Q: The target is a DUF6273 domain-containing protein: MREQRKPWKNYRRQQAANSLRKYKEDKKRMEITRKRTEETNWGQVKELVAAGSLKVGDEISDNLLTGQKMVYVVADITEEEVKFVSKDLLAERVVWNENGRSTGGFKESDLCRYLNEEVWAILPEELKAVISERECLQIVEGKEERFMLKLWLPSEFEVFGDSWDSEVEEGQQFELFKDPRNRVKFDQDGERATWWLLSVCAGYSTIACSVGSNGIAYSYSCSNALLVPVCFSIKK

The starting binder is a nanobody, numbered sequentially along its chain: QVQLVESGGALVQPGGSLRLSCAASGFTLRDYIVRWYRQAPGKEREWVAGMLVRSRIKSYEDSVKGRFTISRDDARNTVYLQMNSLKPEDTAVYYCNVYNGEDYWGQGTQVTVSS

Backbone model:
Amino acid sequence: MREQRKPWKNYRRQQAANSLRKYKEDKKRMEITRKRTEETNWGQVKELVAAGSLKVGDEISDNLLTGQKMVYVVADITEEEVKFVSKDLLAERVVWNENGRSTGGFKESDLCRYLNEEVWAILPEELKAVISERECLQIVEGKEERFMLKLWLPSEFEVFGDSWDSEVEEGQQFELFKDPRNRVKFDQDGERATWWLLSVCAGYSTIACSVGSNGIAYSYSCSNALLVPVCFSIKK
Amino acid sequence: QVQLVESGGALVQPGGSLRLSCAASGFTLRDYIVRWYRQAPGKEREWVAGMLVRSRIKSYEDSVKGRFTISRDDARNTVYLQMNSLKPEDTAVYYCNVYNGEDYWGQGTQVTVSS
């Protein structure tokens, strides 16, 4: 059984309180922005990516095909691509794996299929046209594996710059997440919520990593249902 | 021929309930996205709810969350909008929309919430 890792009581309380205040302020600003920008020309966004004109923290709003409004945040920028992570979480709670196992890693998970089949199907066509496949890294029981995905999740290391539960370095920390306040995400009712990561928990074949509602590392059984953001890359 | 037929609109008192139906012919809804929109007199058409019919993915406009439920009946090739706790501001013509790369619209069904 995997237990939640908690470095300090006071640290968690202080971090959570600071993160909640900031997030509420940012959410109000983003809601105003979404009302002014209901549809995005993703061709223009691709031109901005190619021109190097986007900055980490920039926000782009668009609606899913089901009608839900989404805000995407530039989370990281490399020589090859711009990585986006949605600010808020999708409405549906989903398991990491129906069989409760982390065997095969994210690549083989039901969660990966859900993202790349069902979530993919509800993205606007203009957005799908500009999303590029991203090289993802997973390290499961010491085995490195690289693979290409259109939709993905950050790893524990990519969020925290540390490998609390996974004990592996699955990438590099995204610039956005160097500010701990950006690790807190909200559900569609405006409540803080736990969200899945790509990473599996070291030493267990049934536990995957997540970001807790207070923005710290936390782990859950793969058969638990948690929320997810929408994450994708657009190449330069 | 693709056709969408909305039904179930009625006059109800505030606090009442209605179930709208969107029945499709000429194709199977399961593979598509169904959305409900509404339009009150003198206002722009606004999104209400949507679903990817083959999955559990559903979404709702903020003012209807907790009151409205979108659902499906695969055997009848129909999507529903269950509307509870209706308010006068829900008064509108409700439209079913199906998206499969292009938009298809029904003719609409009138919902009136009034004392």

A: The structures and binding effects that follow may be plausible, but all are computed rather than measured.

Q: Is the Y99S variant an improvement over the starting design?

A: No, it's predicted to be a big step backward. The binder's Tyr99, in CDR3, rests against target Leu65 and Glu125. Serine is probably too short to reach them, and no reliable complex emerges. The starting design remains our template.

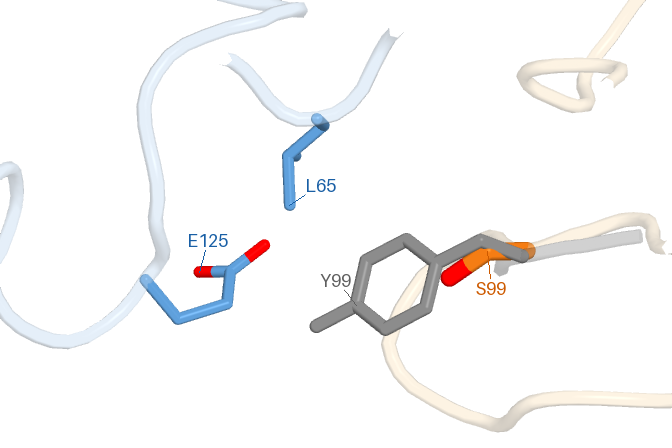
Y99S is overlaid on the earlier pose, with the old side chain gray, the new one orange, and target Leu65 and Glu125 blue. Each close-up shows one of several predicted models, with close polar atoms joined by dashes; the text follows the consensus of the predictions, so the two can differ.

Q: Does R35Y with Y99F undermine what the template already does well?

A: Yes, it badly undermines predicted binding. The binder's Arg35, in CDR1, hydrogen-bonds to the backbone of target Leu65 and touches Thr66. Tyrosine replaces its flexible, charged side chain with a ring, while phenylalanine removes Tyr99's hydroxyl. The variant has no convincing placement, and either change could be responsible.

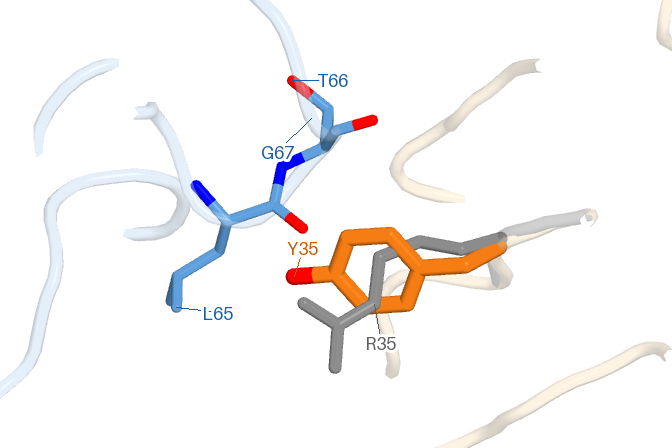
R35Y is overlaid on the earlier pose beside target Leu65, Thr66 and Gly67.

Q: Any binding benefit from R30Y?

A: Yes, a predicted benefit, so Tyr30 joins the template. Neither arginine nor tyrosine makes lasting contact with the target from this CDR1 position. The binder shifts, and its Ser59 loses a hydrogen bond to the backbone of target Thr66. The contacts don't explain the gain.

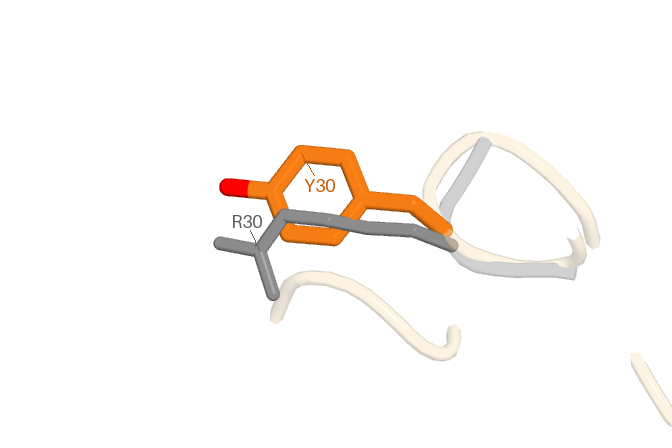
R30Y is shown in the new pose, with no target residue near enough to draw.

Q: Is the L52V variant worse at binding than the template?

A: Yes, far worse in the prediction. The binder's Leu52, in CDR2, lies against Glu118 and Ile122 on a target helix. With valine, no dependable binding mode appears. Both side chains are hydrophobic, which suggests that leucine's extra reach matters.

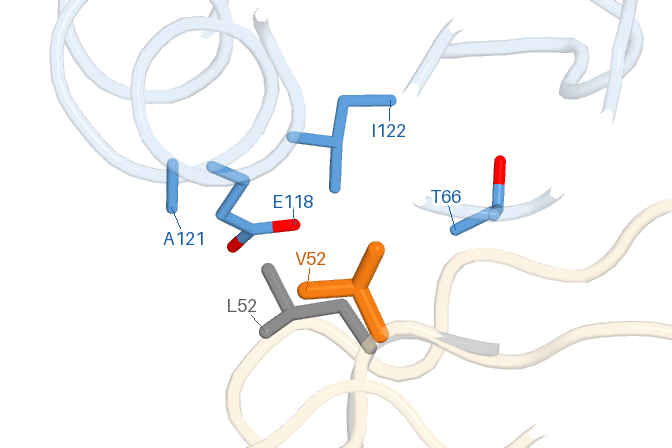
L52V is overlaid on the earlier pose near target Thr66, Glu118, Ala121 and Ile122.

Q: Should I expect R35S to leave binding intact, or alter it?

A: Expect it to get much worse, with no credible complex. The binder's Arg35 donates a hydrogen bond to the backbone of target Leu65. Serine can donate one too, but probably cannot span the distance.

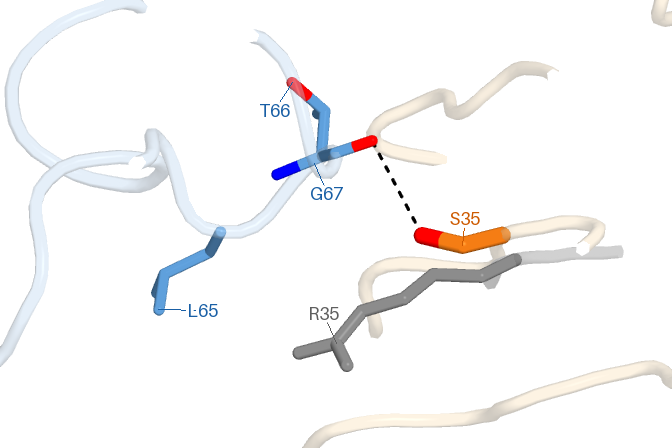
R35S is shown beside target Leu65, Thr66 and Gly67.

Q: Does R56S improve on the template?

A: No, it's predicted to be on par, so Arg56 stays. This CDR2 arginine only grazes target Glu92 and Glu118, and serine just brushes Glu92. As the binder resettles, its Arg54 forms a salt bridge with target Glu118, while its Ile57 touches target Glu92 and its Lys58 backbone hydrogen-bonds to that same glutamate. These gains may offset what little is lost.

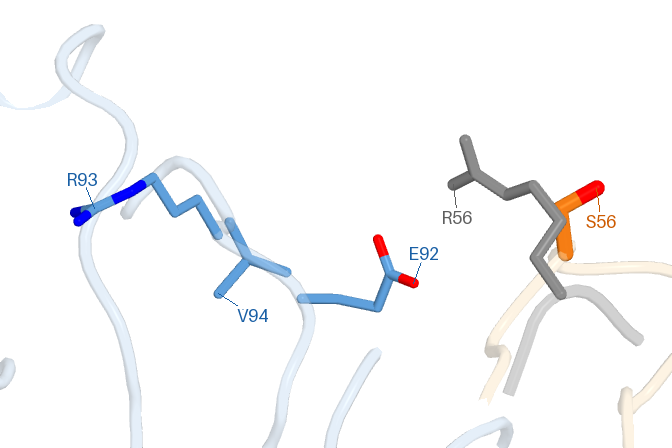
R56S is shown near target Glu92, Arg93 and Val94.

Q: Does R56I with K58R undercut the template?

A: No, it builds on it in the prediction, and both CDR2 changes carry forward. Ile56 sits against target Glu92, which Arg56 hardly reached. Where Lys58 only skimmed target Ala91, Arg58 hydrogen-bonds through its own backbone to target Glu92. The binder moves, and its Ser55 gains a hydrogen bond to target Glu118. The loop seems to fit more closely, though neither change can claim the credit alone.

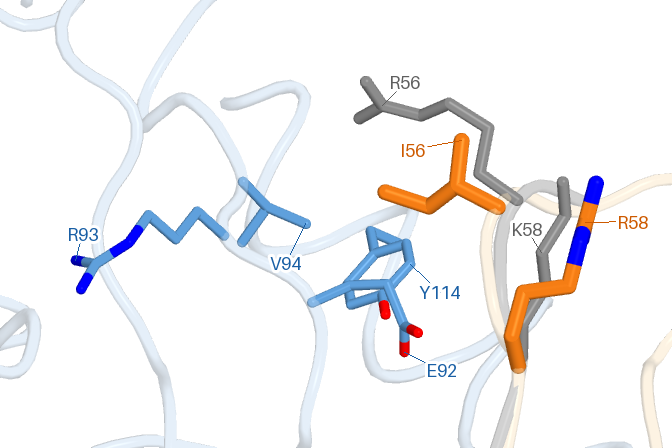
R56I and K58R are shown with target Glu92, Arg93, Val94 and Tyr114.

Q: Is anything gained from R35W with I56D?

A: Nothing. The pair is a severe predicted liability, with no trustworthy pose. It removes both the arginine that bonds to target Leu65 and the isoleucine lying against target Glu92. Tryptophan may be too bulky, and aspartate may repel the glutamate, but their effects can't be separated.

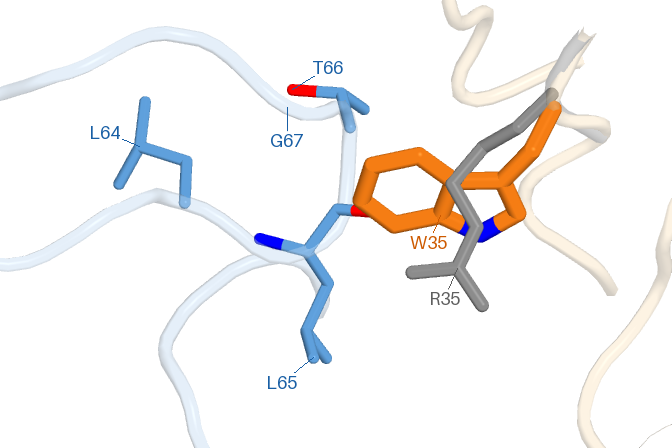
R35W is overlaid on the earlier pose beside target Leu64, Leu65, Thr66 and Gly67.

Q: Does the S59R variant bind less well than the template?

A: Yes, its computed binding is far worse. The binder's Ser59, in CDR2, nestles against target Thr66 and hydrogen-bonds to it. With arginine, the binder finds no clear seat, plausibly because so long a side chain crowds this close contact.

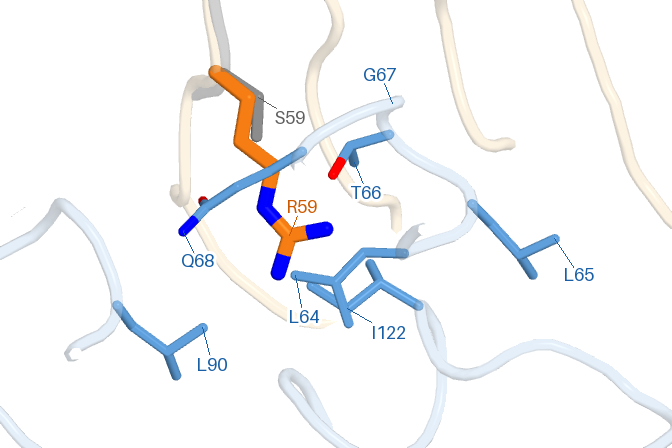
S59R is overlaid on the earlier pose among target residues including Thr66, Gln68, Leu90 and Ile122.

Q: Would I56T leave binding as it is?

A: No, expect a sharp turn for the worse. The binder's Ile56 leans on target Glu92, and threonine yields no reliable complex. Threonine is similarly branched but smaller and polar, so this template may depend on nonpolar bulk here. The earlier, harmless serine replaced an arginine that had little contact to lose.

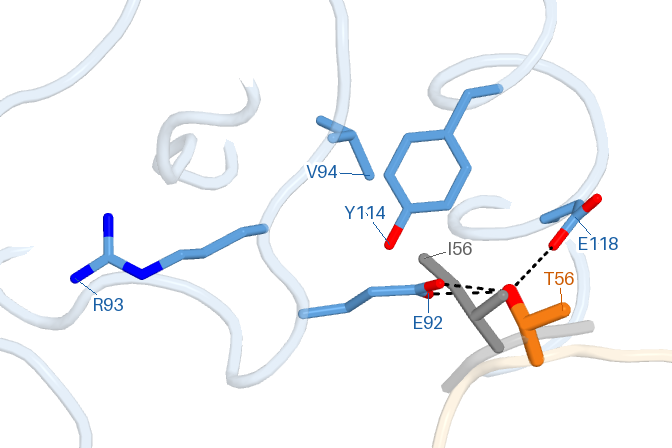
I56T is shown near target Glu92, Val94, Tyr114 and Glu118.

Q: Is R35L with R58M a step forward?

A: No, it's a long step backward in the prediction, with no convincing placement. Leucine's side chain cannot reproduce Arg35's hydrogen bond to target Leu65. The binder's Arg58 bonds to target Glu92 through its backbone, which methionine could do in principle. That casts suspicion on R35L without isolating it.

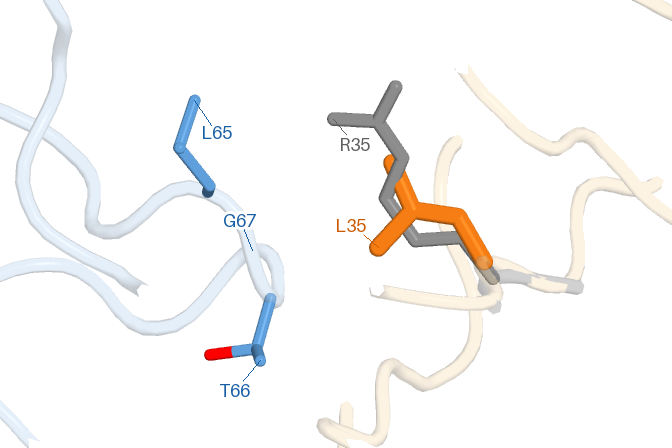
R35L is overlaid on the earlier pose beside target Leu65, Thr66 and Gly67.

Q: Does S59N undermine the template's hold on the target?

A: No, it's predicted to strengthen it, and Asn59 enters the template. With a shift in pose, asparagine keeps serine's hydrogen bond and packing with target Thr66 and also reaches target Gln68. A modestly longer, neutral polar side chain seems to suit a space where arginine fares poorly.

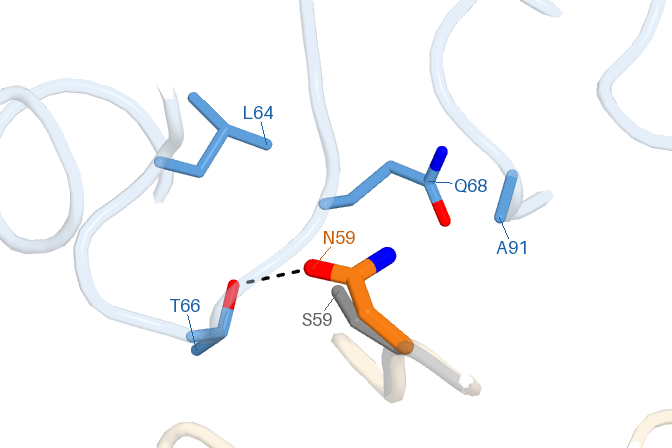
S59N is shown with target Leu64, Thr66, Gln68 and Ala91.

Q: Any benefit from R35W with R54S?

A: None. It's a major predicted liability, leaving no dependable binding mode. Both arginines hydrogen-bond to the target's backbone, Arg35 at Leu65 and CDR2's Arg54 at Glu117. Since every replacement of Arg35 so far fares badly, this says little about R54S itself.

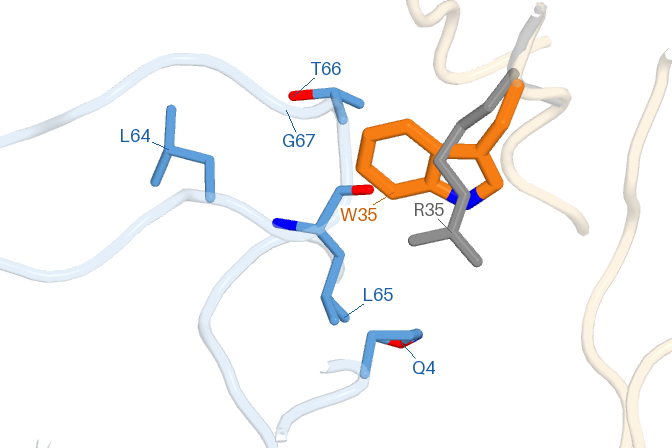
R35W is overlaid on the earlier pose near target Gln4 and Leu64 through Gly67.

Q: Is the variant with I56R and N59S worse than the template?

A: Yes, it's modelled as far worse. Both changes restore starting residues. Arg56 makes a salt bridge with target Glu92 but lacks isoleucine's contact with target Tyr114. Ser59 still hydrogen-bonds to target Thr66 but loses asparagine's packing there and on Gln68. As the binder shifts, its backbone bond to target Glu92 passes from Arg58 to Ile57, and its Ser55 loses the bond to target Glu118. The salt bridge apparently cannot cover these losses.

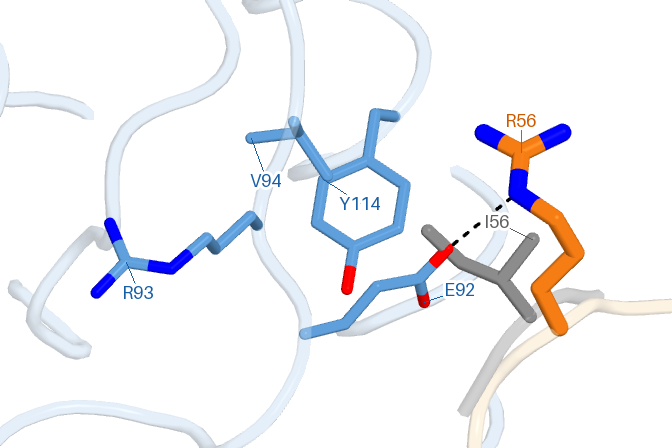
I56R is shown with target Glu92, Arg93, Val94 and Tyr114.

Q: Should I expect Y99W to preserve binding, or alter it?

A: Expect it to become much worse, so Tyr99 stays. In the template, that tyrosine touches target Leu65 and hydrogen-bonds to target Glu125. Tryptophan keeps the leucine contact, but the pose moves and the bond disappears. An aromatic ring alone seems insufficient.

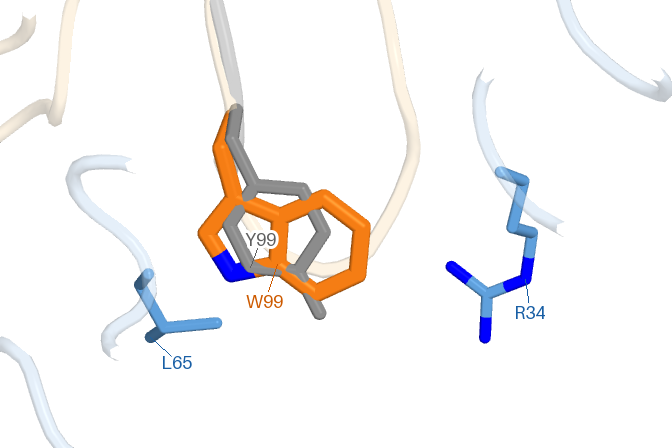
Y99W is shown in the new pose near target Arg34 and Leu65.

Q: Which design comes out best overall?

A: The one carrying R30Y, R56I, K58R and S59N, which has a confidently modelled interface and far better predicted binding than the start: QVQLVESGGALVQPGGSLRLSCAASGFTLYDYIVRWYRQAPGKEREWVAGMLVRSIIRNYEDSVKGRFTISRDDARNTVYLQMNSLKPEDTAVYYCNVYNGEDYWGQGTQVTVSS

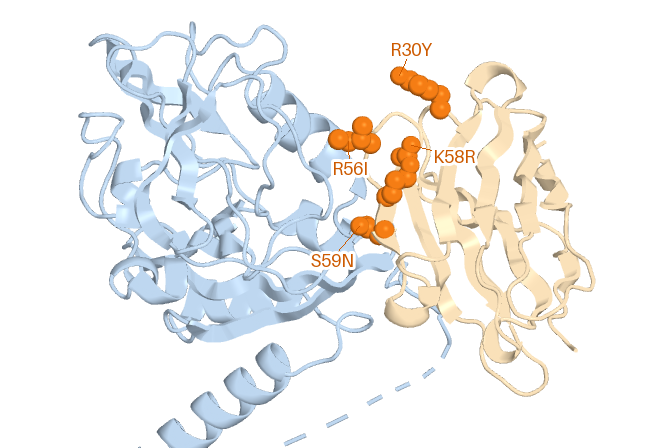
The final complex shows the target in pale blue, the binder in pale orange and the changed side chains as orange spheres.

Q: So what does this target want from a binder?

A: The predictions favor close contact with the target loop around Leu65 and Thr66. On the binder, that means a long hydrogen-bond donor at Arg35, a compact polar side chain at Asn59, and a ring with a hydroxyl at Tyr99, which also reaches target Glu125. They also favor sizeable hydrophobic side chains in CDR2: Leu52 against target Glu118 and Ile122, and Ile56 against target Glu92 and Tyr114.

The binder's Arg54, Ser55 and Arg58 add hydrogen bonds, and its Tyr30 helps for no evident reason. Its Ile33, Trp47, Ile57 and Lys65 also contact the target, but no variant tests them.

The predictions argue against replacing binder Arg35, shortening Leu52, making Ile56 polar, putting arginine at position 59, or trading Tyr99 for serine or tryptophan.